# Swaps in a minibinder for a heparinase II/III-like protein

The target is the heparinase II/III-like C-terminal domain-containing protein of Litorivicinus lipolyticus.

Target sequence: MNGLSRLLCRYRRLTGKVTHHRRWLAEPTSLIISDELEGRYSNAVAYWHFHPDIQLVPVNDTSFEVTLPQGQVVRLNITGAVVEVRDSTWHPGFGQSVSNTKLALKLSGYTLETHIEWSSG

Starting binder: EEEEEEEFKIKEDDEEVEVTFYILKGNRIELDAYNLRSEKAQKLAFKLFIKKLKKKGNKKQAKIAKSLLYYLLPVIEIKIQ

Structure prediction before any mutation:
């Protein structure tokens, strides 16, 4: 990517003035998803949408245990956001609704990190 | 540190987003992206990440990431006020 092309991309976003850097990092027993924002904004929210078959168990305000359908347990640890657990509905067909869970991660500042770990204790 | 680097482009609407794949010391795999705004672009980037994990032999991380894509994919939404 040449420097002129990157500069033009930043100018195209002048009305929002927000640059977003997403990072996925895989380590031996964890996945880390990082979000970094640069610029002026009033609200940034990341959502985790859980399939109806997923059980979410709160450990504390920012940490959760999630049991995947194959029985694998992972722990979600969230840094940099206020976490809200919401009851929601999912509609597999009209006239049908199934309860599910949604997490709303309202960023407190400019960085959000979601650490997903397994077998780490 | 040995680093292997690959660039890929994801096009959504009239935006072209460059993503960069890294292999880092300690058998760590990273994907970096700037300005992935749409849910579709974020999912495509995540699918690319999973594919690279499988190709490099990171089977357990790939299995977990695939499950996250199916059940738990995070989508960041930015509102400007």
């Amino acid at each position: 990517m040449n420097g002129l092309s990157r500069l033009l991309c930043r100018y195209r976003r002048l009305t929002g003035k927000v640059t977003h850097h997403r990072r996925w990092l895989a380590e031996p027993t964890s996945l880390i998803i990082s979000d970094e924002l640069e610029g002026r904004y009033s609200n940034a929210v990341a959502y985790w949408h859980f399939h109806p078959d997923i059980q979410l168990v709160p450990v504390n305000d920012t940490s959760f245990e999630v049991t995947l359908p194959q029985g694998q347990v992972v722990r979600l640890n969230i840094t940099g956001a206020v976490v809200e657990v919401r009851d929601s509905t999912w509609h597999p067909g009209f006239g049908q609704s199934v309860s599910n869970t949604k997490l709303a991660l309202k960023l407190s500042g400019y960085t959000l990190e979601t650490h997903i770990e397994w077998s780490s204790g | 540190e040995e680093e292997e680097e690959e660039e890929f482009k994801i096009k959504e609407d009239d935006e072209e987003v460059e993503v960069t794949f890294y292999i880092l010391k300690g058998n760590r795999i990273e994907l970096d992206a700037y300005n992935l705004r749409s849910e579709k672009a974020q999912k495509l980037a995540f699918k690319l990440f999973i594919k690279k994990l499988k190709k490099k032999g990171n089977k357990k991380q790939a299995k977990i990431a695939k499950s996250l894509l199916y059940y738990l994919l995070p989508v960041i939404e930015i509102k400007i006020q």

All structures here are computed, and every verdict on binding comes from a prediction rather than a measurement.

## Round 1: P74N/E77I

Binder P74 rests on target W48, while E77 pairs backbones with target V45 and touches Y47. Do these swaps weaken or strengthen binding?

Result: Predicted binding strengthens, and this variant becomes the reference. N74 adds hydrogen bonds to target R22 and the Y47 backbone, and I77 keeps the old contacts. Removing proline probably helps strand pairing, though neither swap is tested alone.

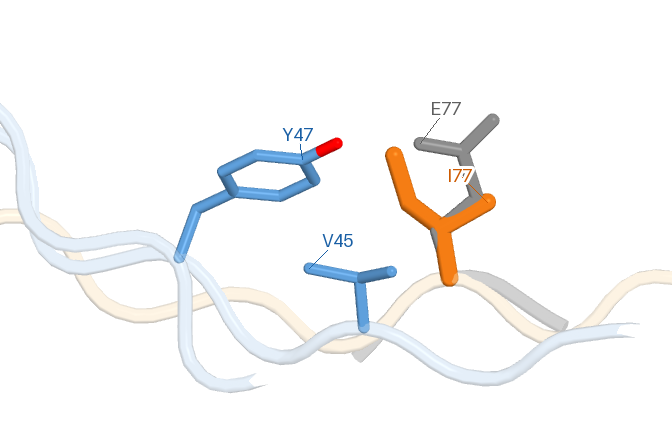
E77I beside target V45 and Y47, with the old side chain gray, the new one orange and target residues blue. Dashes in these pictures mark polar contacts in a single prediction; the text goes by what most predictions agree on, which may be fewer bonds.

## Round 2: E7L/N35L

Binder E7 has no stable contact, and N35 hydrogen-bonds to the target's H20 backbone. True or false: the variant binds less tightly than the reference.

Result: True, predicted binding is far weaker. L35 keeps the backbone pairing and touches target T19, while L7 stays off the interface. Leucine's side chain cannot hydrogen-bond, which may explain the drop.

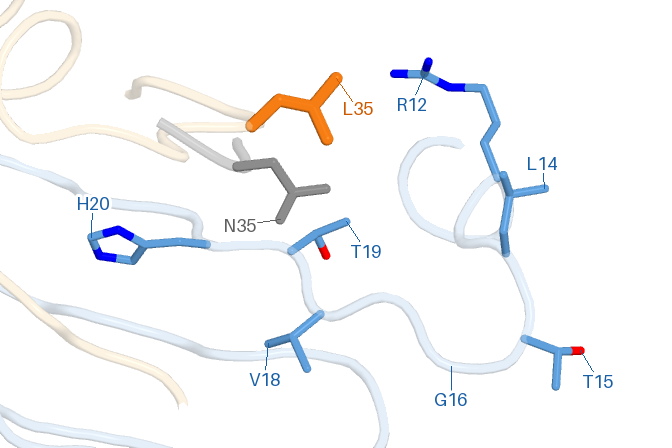
N35L near target V18, T19 and H20.

## Round 3: I29K/L31I

Binder I29 pairs with target A26, and L31 pairs with and packs against target W24. Is complex formation favoured or disfavoured?

Result: Strongly disfavoured in the prediction. Both positions lose contact, and the binder shifts so that its E15 and V17 pair with those target residues instead. The swaps apparently unsettle the original strand pairing.

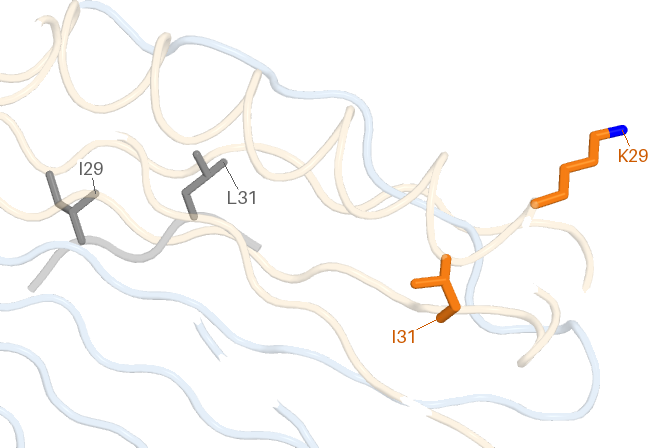
L31I and I29K, with the old binder overlaid on the new pose.

## Round 4: I76H/K79P

Binder I76 lies against target D35 and A46, and K79 pairs with target S42 and N43. Does binding weaken or strengthen?

Result: It is predicted to weaken. The pose moves, H76 pairs with target V45, and P79 holds only a backbone bond to S42. Proline lacks the amide hydrogen used in strand pairing, making it a plausible cause.

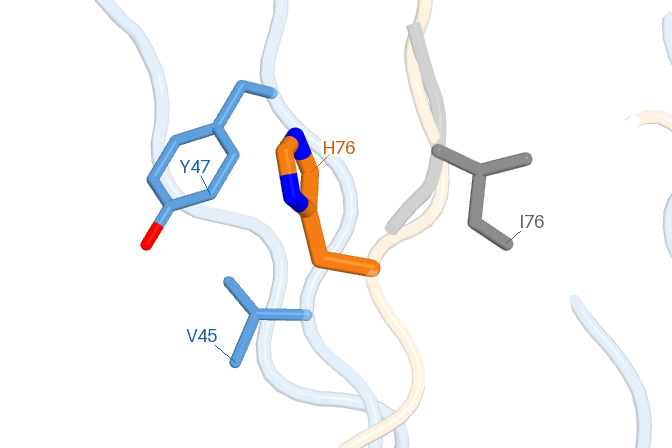
I76H near target V45 and Y47, with the old binder overlaid on the new pose.

## Round 5: E7R/L53V

Binder E7 is away from the interface, and L53 touches target A26. True or false: these swaps loosen binding.

Result: False; modelled binding is roughly equal, and the reference stays. R7 finds no partner and V53 still reaches A26, so a smaller hydrophobic residue seems sufficient.

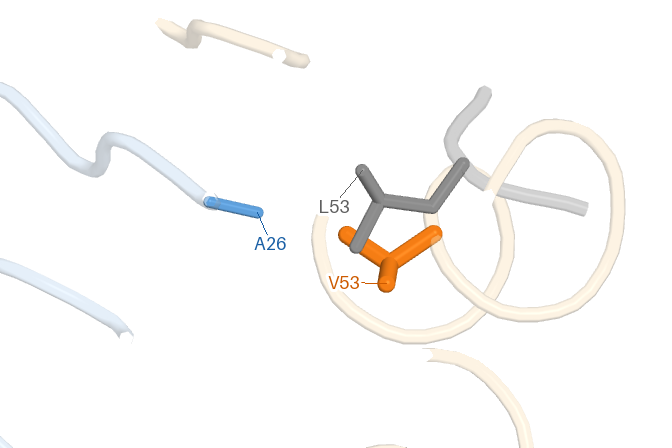
L53V beside target A26.

## Round 6: E30D/I76D

Binder E30 forms a salt bridge with target R23, and I76 contacts target D35 and A46. Do the aspartates favour or disfavour the complex?

Result: They strongly disfavour the predicted complex. D30 preserves the salt bridge, but D76 only grazes target A46 and Y47. Lost packing and repulsion from target D35 are likely contributors.

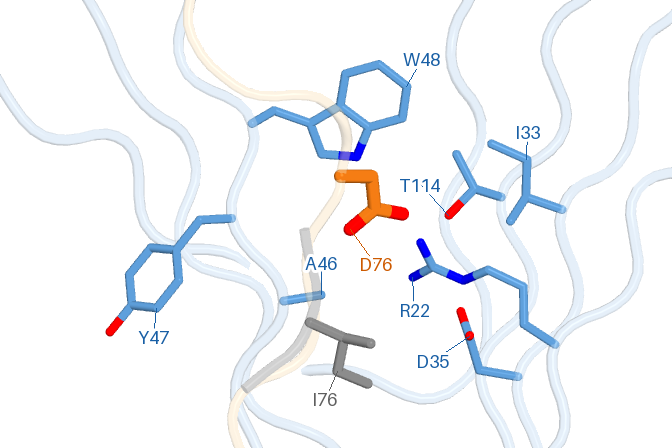
I76D near target D35, A46 and Y47, with the old binder overlaid on the new pose.

## Round 7: T20L/L31V

Binder T20 makes no lasting contact, while L31 sits against target W24. Is binding weakened or strengthened?

Result: Weakened, by prediction. L20 reaches target L7 and V31 stays on W24, but binder F49 loses target L25. Valine may fill the space beside the tryptophan less well than leucine.

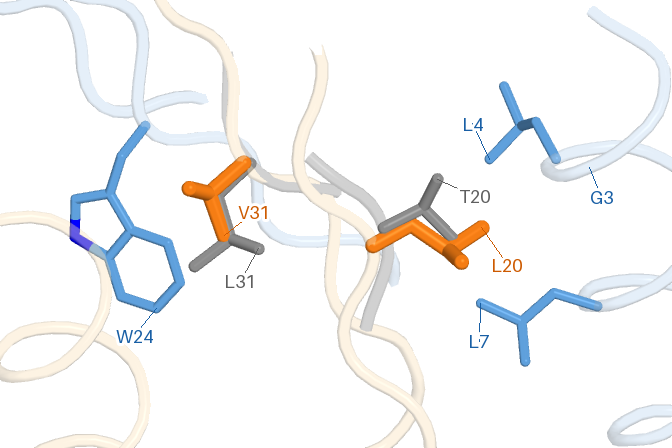
L31V and T20L with target L4, L7 and W24.

## Round 8: L31Y/L53K

Binder L31 and L53 pack against target W24 and A26, respectively. True or false: the reference holds the target more tightly than this variant.

Result: True, by a wide predicted margin. Both contacts survive, but binder F49 loses target L25, and K60 loses target Q72 and W118. Added bulk and charge may disturb this hydrophobic cluster.

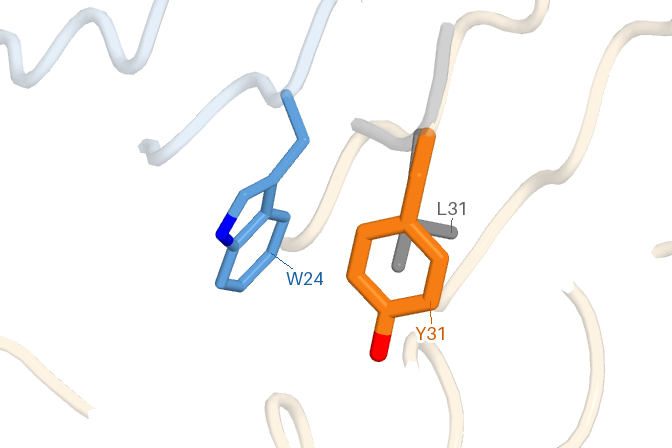
L31Y beside target W24.

## Round 9: L24H/N74Q

Binder L24 brushes target L25. N74 touches target W48 and hydrogen-bonds to R22 and Y47. Is the complex favoured or disfavoured?

Result: Neither; predicted formation is about the same, so the reference stands. H24 remains peripheral, and Q74 trades the hydrogen bonds for packing on target I33 and W48. Those bonds therefore seem replaceable.

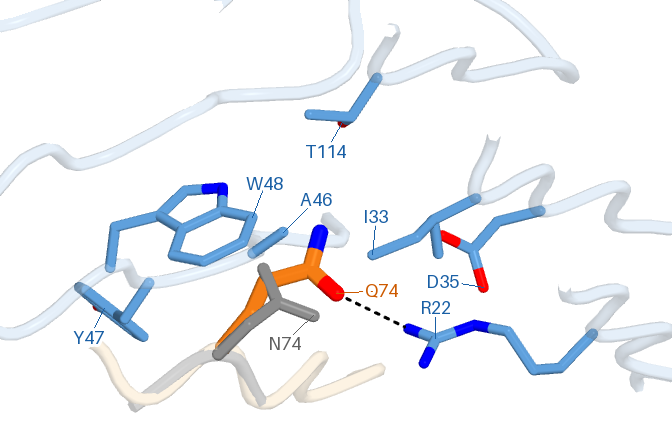
N74Q among target R22, I33, Y47 and W48.

## Round 10: E7A/K79A

Binder E7 has no target partner, and K79 holds target S42 and N43 through its backbone. Do the alanines weaken or strengthen binding?

Result: Neither; computed binding is steady, and the swaps are not kept. A7 makes no contact, while A79 retains the backbone bonds and touches N43. The main chain appears to be what counts at position 79.

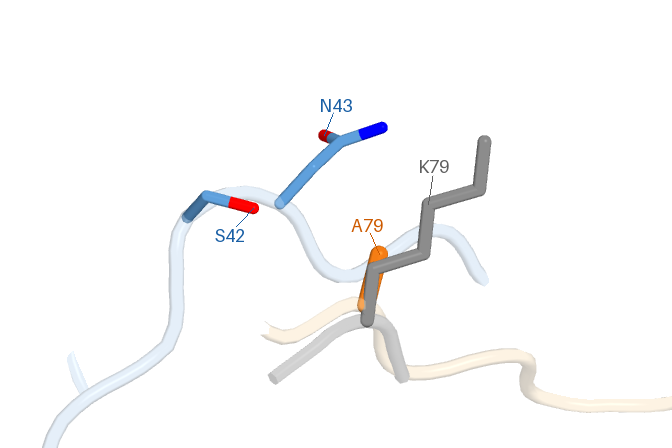
K79A beside target S42 and N43.

## Round 11: E7S/I77Y

Binder E7 lies outside the interface, while I77 pairs with target V45 and leans on Y47. True or false: the variant binds less tightly.

Result: False; expected binding is similar, and the reference is unchanged. S7 touches nothing on the target, and Y77 repeats the isoleucine's contacts, suggesting room for a ring but little benefit.

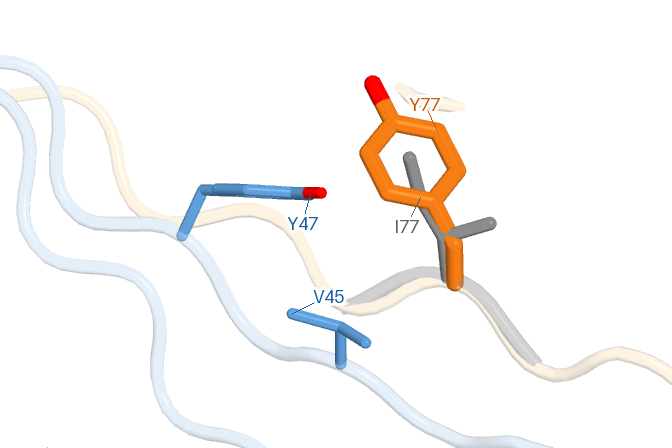
I77Y beside target V45 and Y47.

## Round 12: L31F/Q61E

Binder L31 contacts target W24. Q61 touches target A26, E27, P28 and W118 and hydrogen-bonds to the E27 backbone. Do the swaps favour or disfavour the complex?

Result: The modelled complex is disfavoured. F31 stays on W24, but E61 loses W118 and the hydrogen bond. Glutamate cannot donate that bond and may be repelled by E27, though F31 could share responsibility.

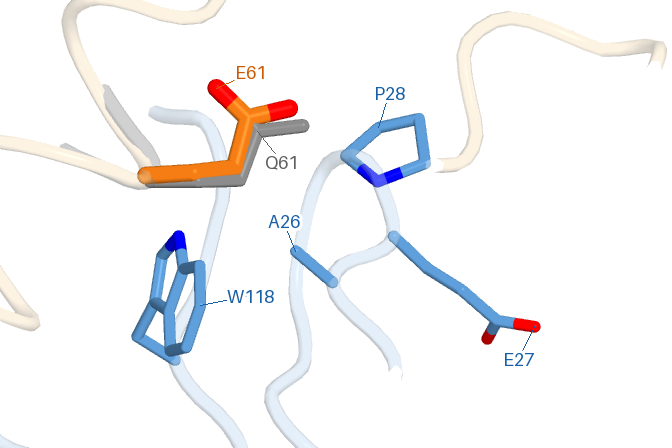
Q61E near target A26, E27, P28 and W118.

## Round 13: L31F/Q61L

Binder L31, on target W24, again becomes phenylalanine, while Q61, bonded to target E27, becomes leucine. Does binding weaken or strengthen?

Result: Predicted binding weakens. L61 retains only target A26 and W118, and binder F49 loses target L25, as in round 12. Both rounds add F31 and remove the glutamine's hydrogen bond, so either change could be responsible.

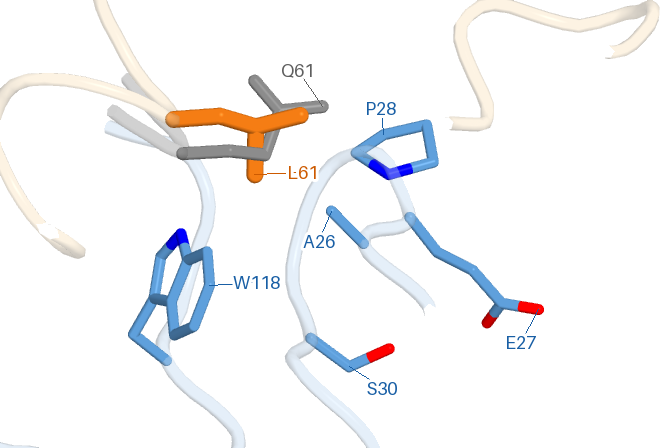
Q61L near target A26, E27, P28 and W118.

## Round 14: A45K/F49P

Binder A45 and F49 share a helix and both touch target W24, with F49 also reaching L25, A26 and L31. True or false: these swaps loosen binding.

Result: True; predicted binding falls sharply, and no reliable pose emerges. Proline probably disrupts the helix and removes aromatic packing, while lysine may crowd W24.

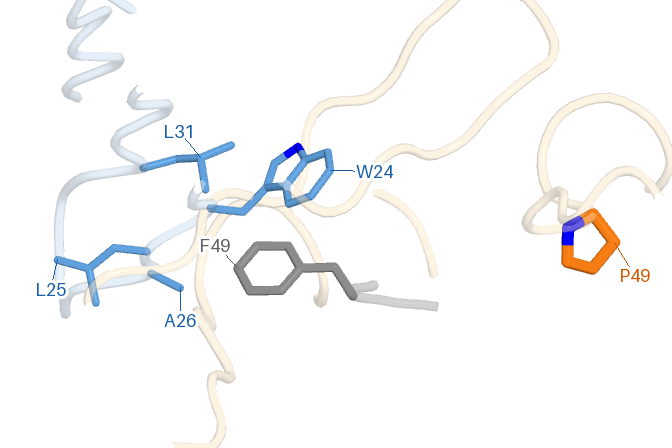
F49P with target W24, L25, A26 and L31, the variant overlaid on the earlier design's pose.

## Round 15: Y70K/I76H

Binder Y70 has no persistent contact, and I76 rests on target D35 and A46. Is complex formation favoured or disfavoured?

Result: Favoured in the prediction, making this the new reference. K70 makes no stable contact. H76 packs among target I33, A46, W48 and L112, hydrogen-bonds to R22, D35, W48 and T114, and pairs with Y47. The binder's last strand slides along the target, so I77 now pairs with Y47 and K79 with V45.

Histidine seems to suit this partly polar pocket. The proline accompanying it in round 4 may have prevented this arrangement, although K70 could also contribute.

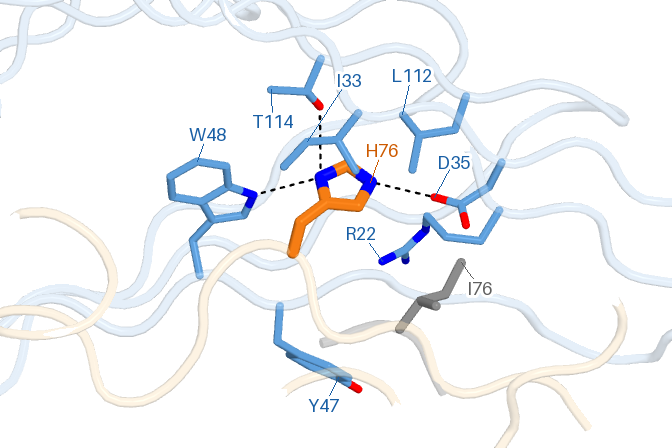
I76H among target I33, D35, W48 and T114, with the old binder overlaid on the new pose.

## Round 16: N74F/I77K

In the reference, binder N74 pairs with and touches target H49, and I77 pairs with target Y47. Do these swaps weaken or strengthen binding?

Result: They weaken predicted binding. F74 packs against target R22, I33, A46 and W48, and K77 pairs with V45, as position 77 did earlier. Phenylalanine seems to compete for the H76 pocket and pull the strand back.

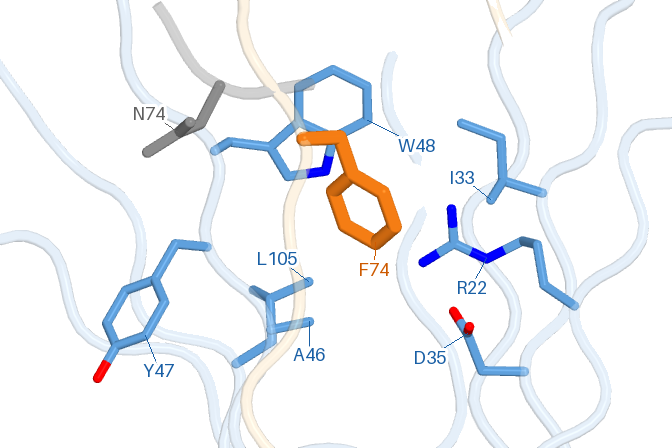
N74F among target R22, I33, A46 and W48.

## The final design

The best design comes from round 15. It carries Y70K/P74N/I76H/E77I and is predicted to bind better than the start, with a confidently modelled interface.

Final binder: EEEEEEEFKIKEDDEEVEVTFYILKGNRIELDAYNLRSEKAQKLAFKLFIKKLKKKGNKKQAKIAKSLLKYLLNVHIIKIQ

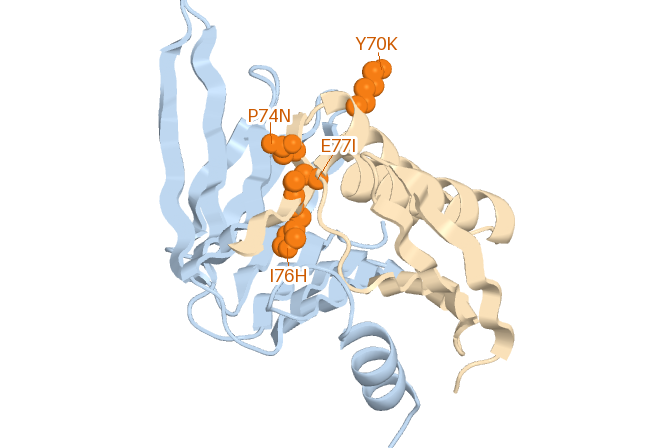
The whole final complex, with the target pale blue, the binder pale orange and side chains that differ from the start as orange spheres.

## What this target wants

The predictions favor a binder that pairs with the target's strands on both sides: binder residues 29 to 35 along target H20 to A26, and 73 to 81 along target S42 to H49. Around target W24, they favor leucine at binder position 31, backed by A45 and F49. Every variant replacing that leucine fares worse, though each carries another swap.

Among polar contacts, the predictions favor binder N35 and Q61 bonding to the target backbone, an acidic residue at 30 facing target R23, and histidine at 76 in the pocket lined by target I33, D35 and W48. Binder position 7 appears tolerant, and before the strand slides, V53, Q74, Y77 and A79 make little difference.

The modelled results argue against proline at binder positions 49, 74 or 79, lysine at 29, 45 or 53, aspartate at 76, and F74/K77 alongside H76. Because swaps come in pairs, each individual preference remains an inference.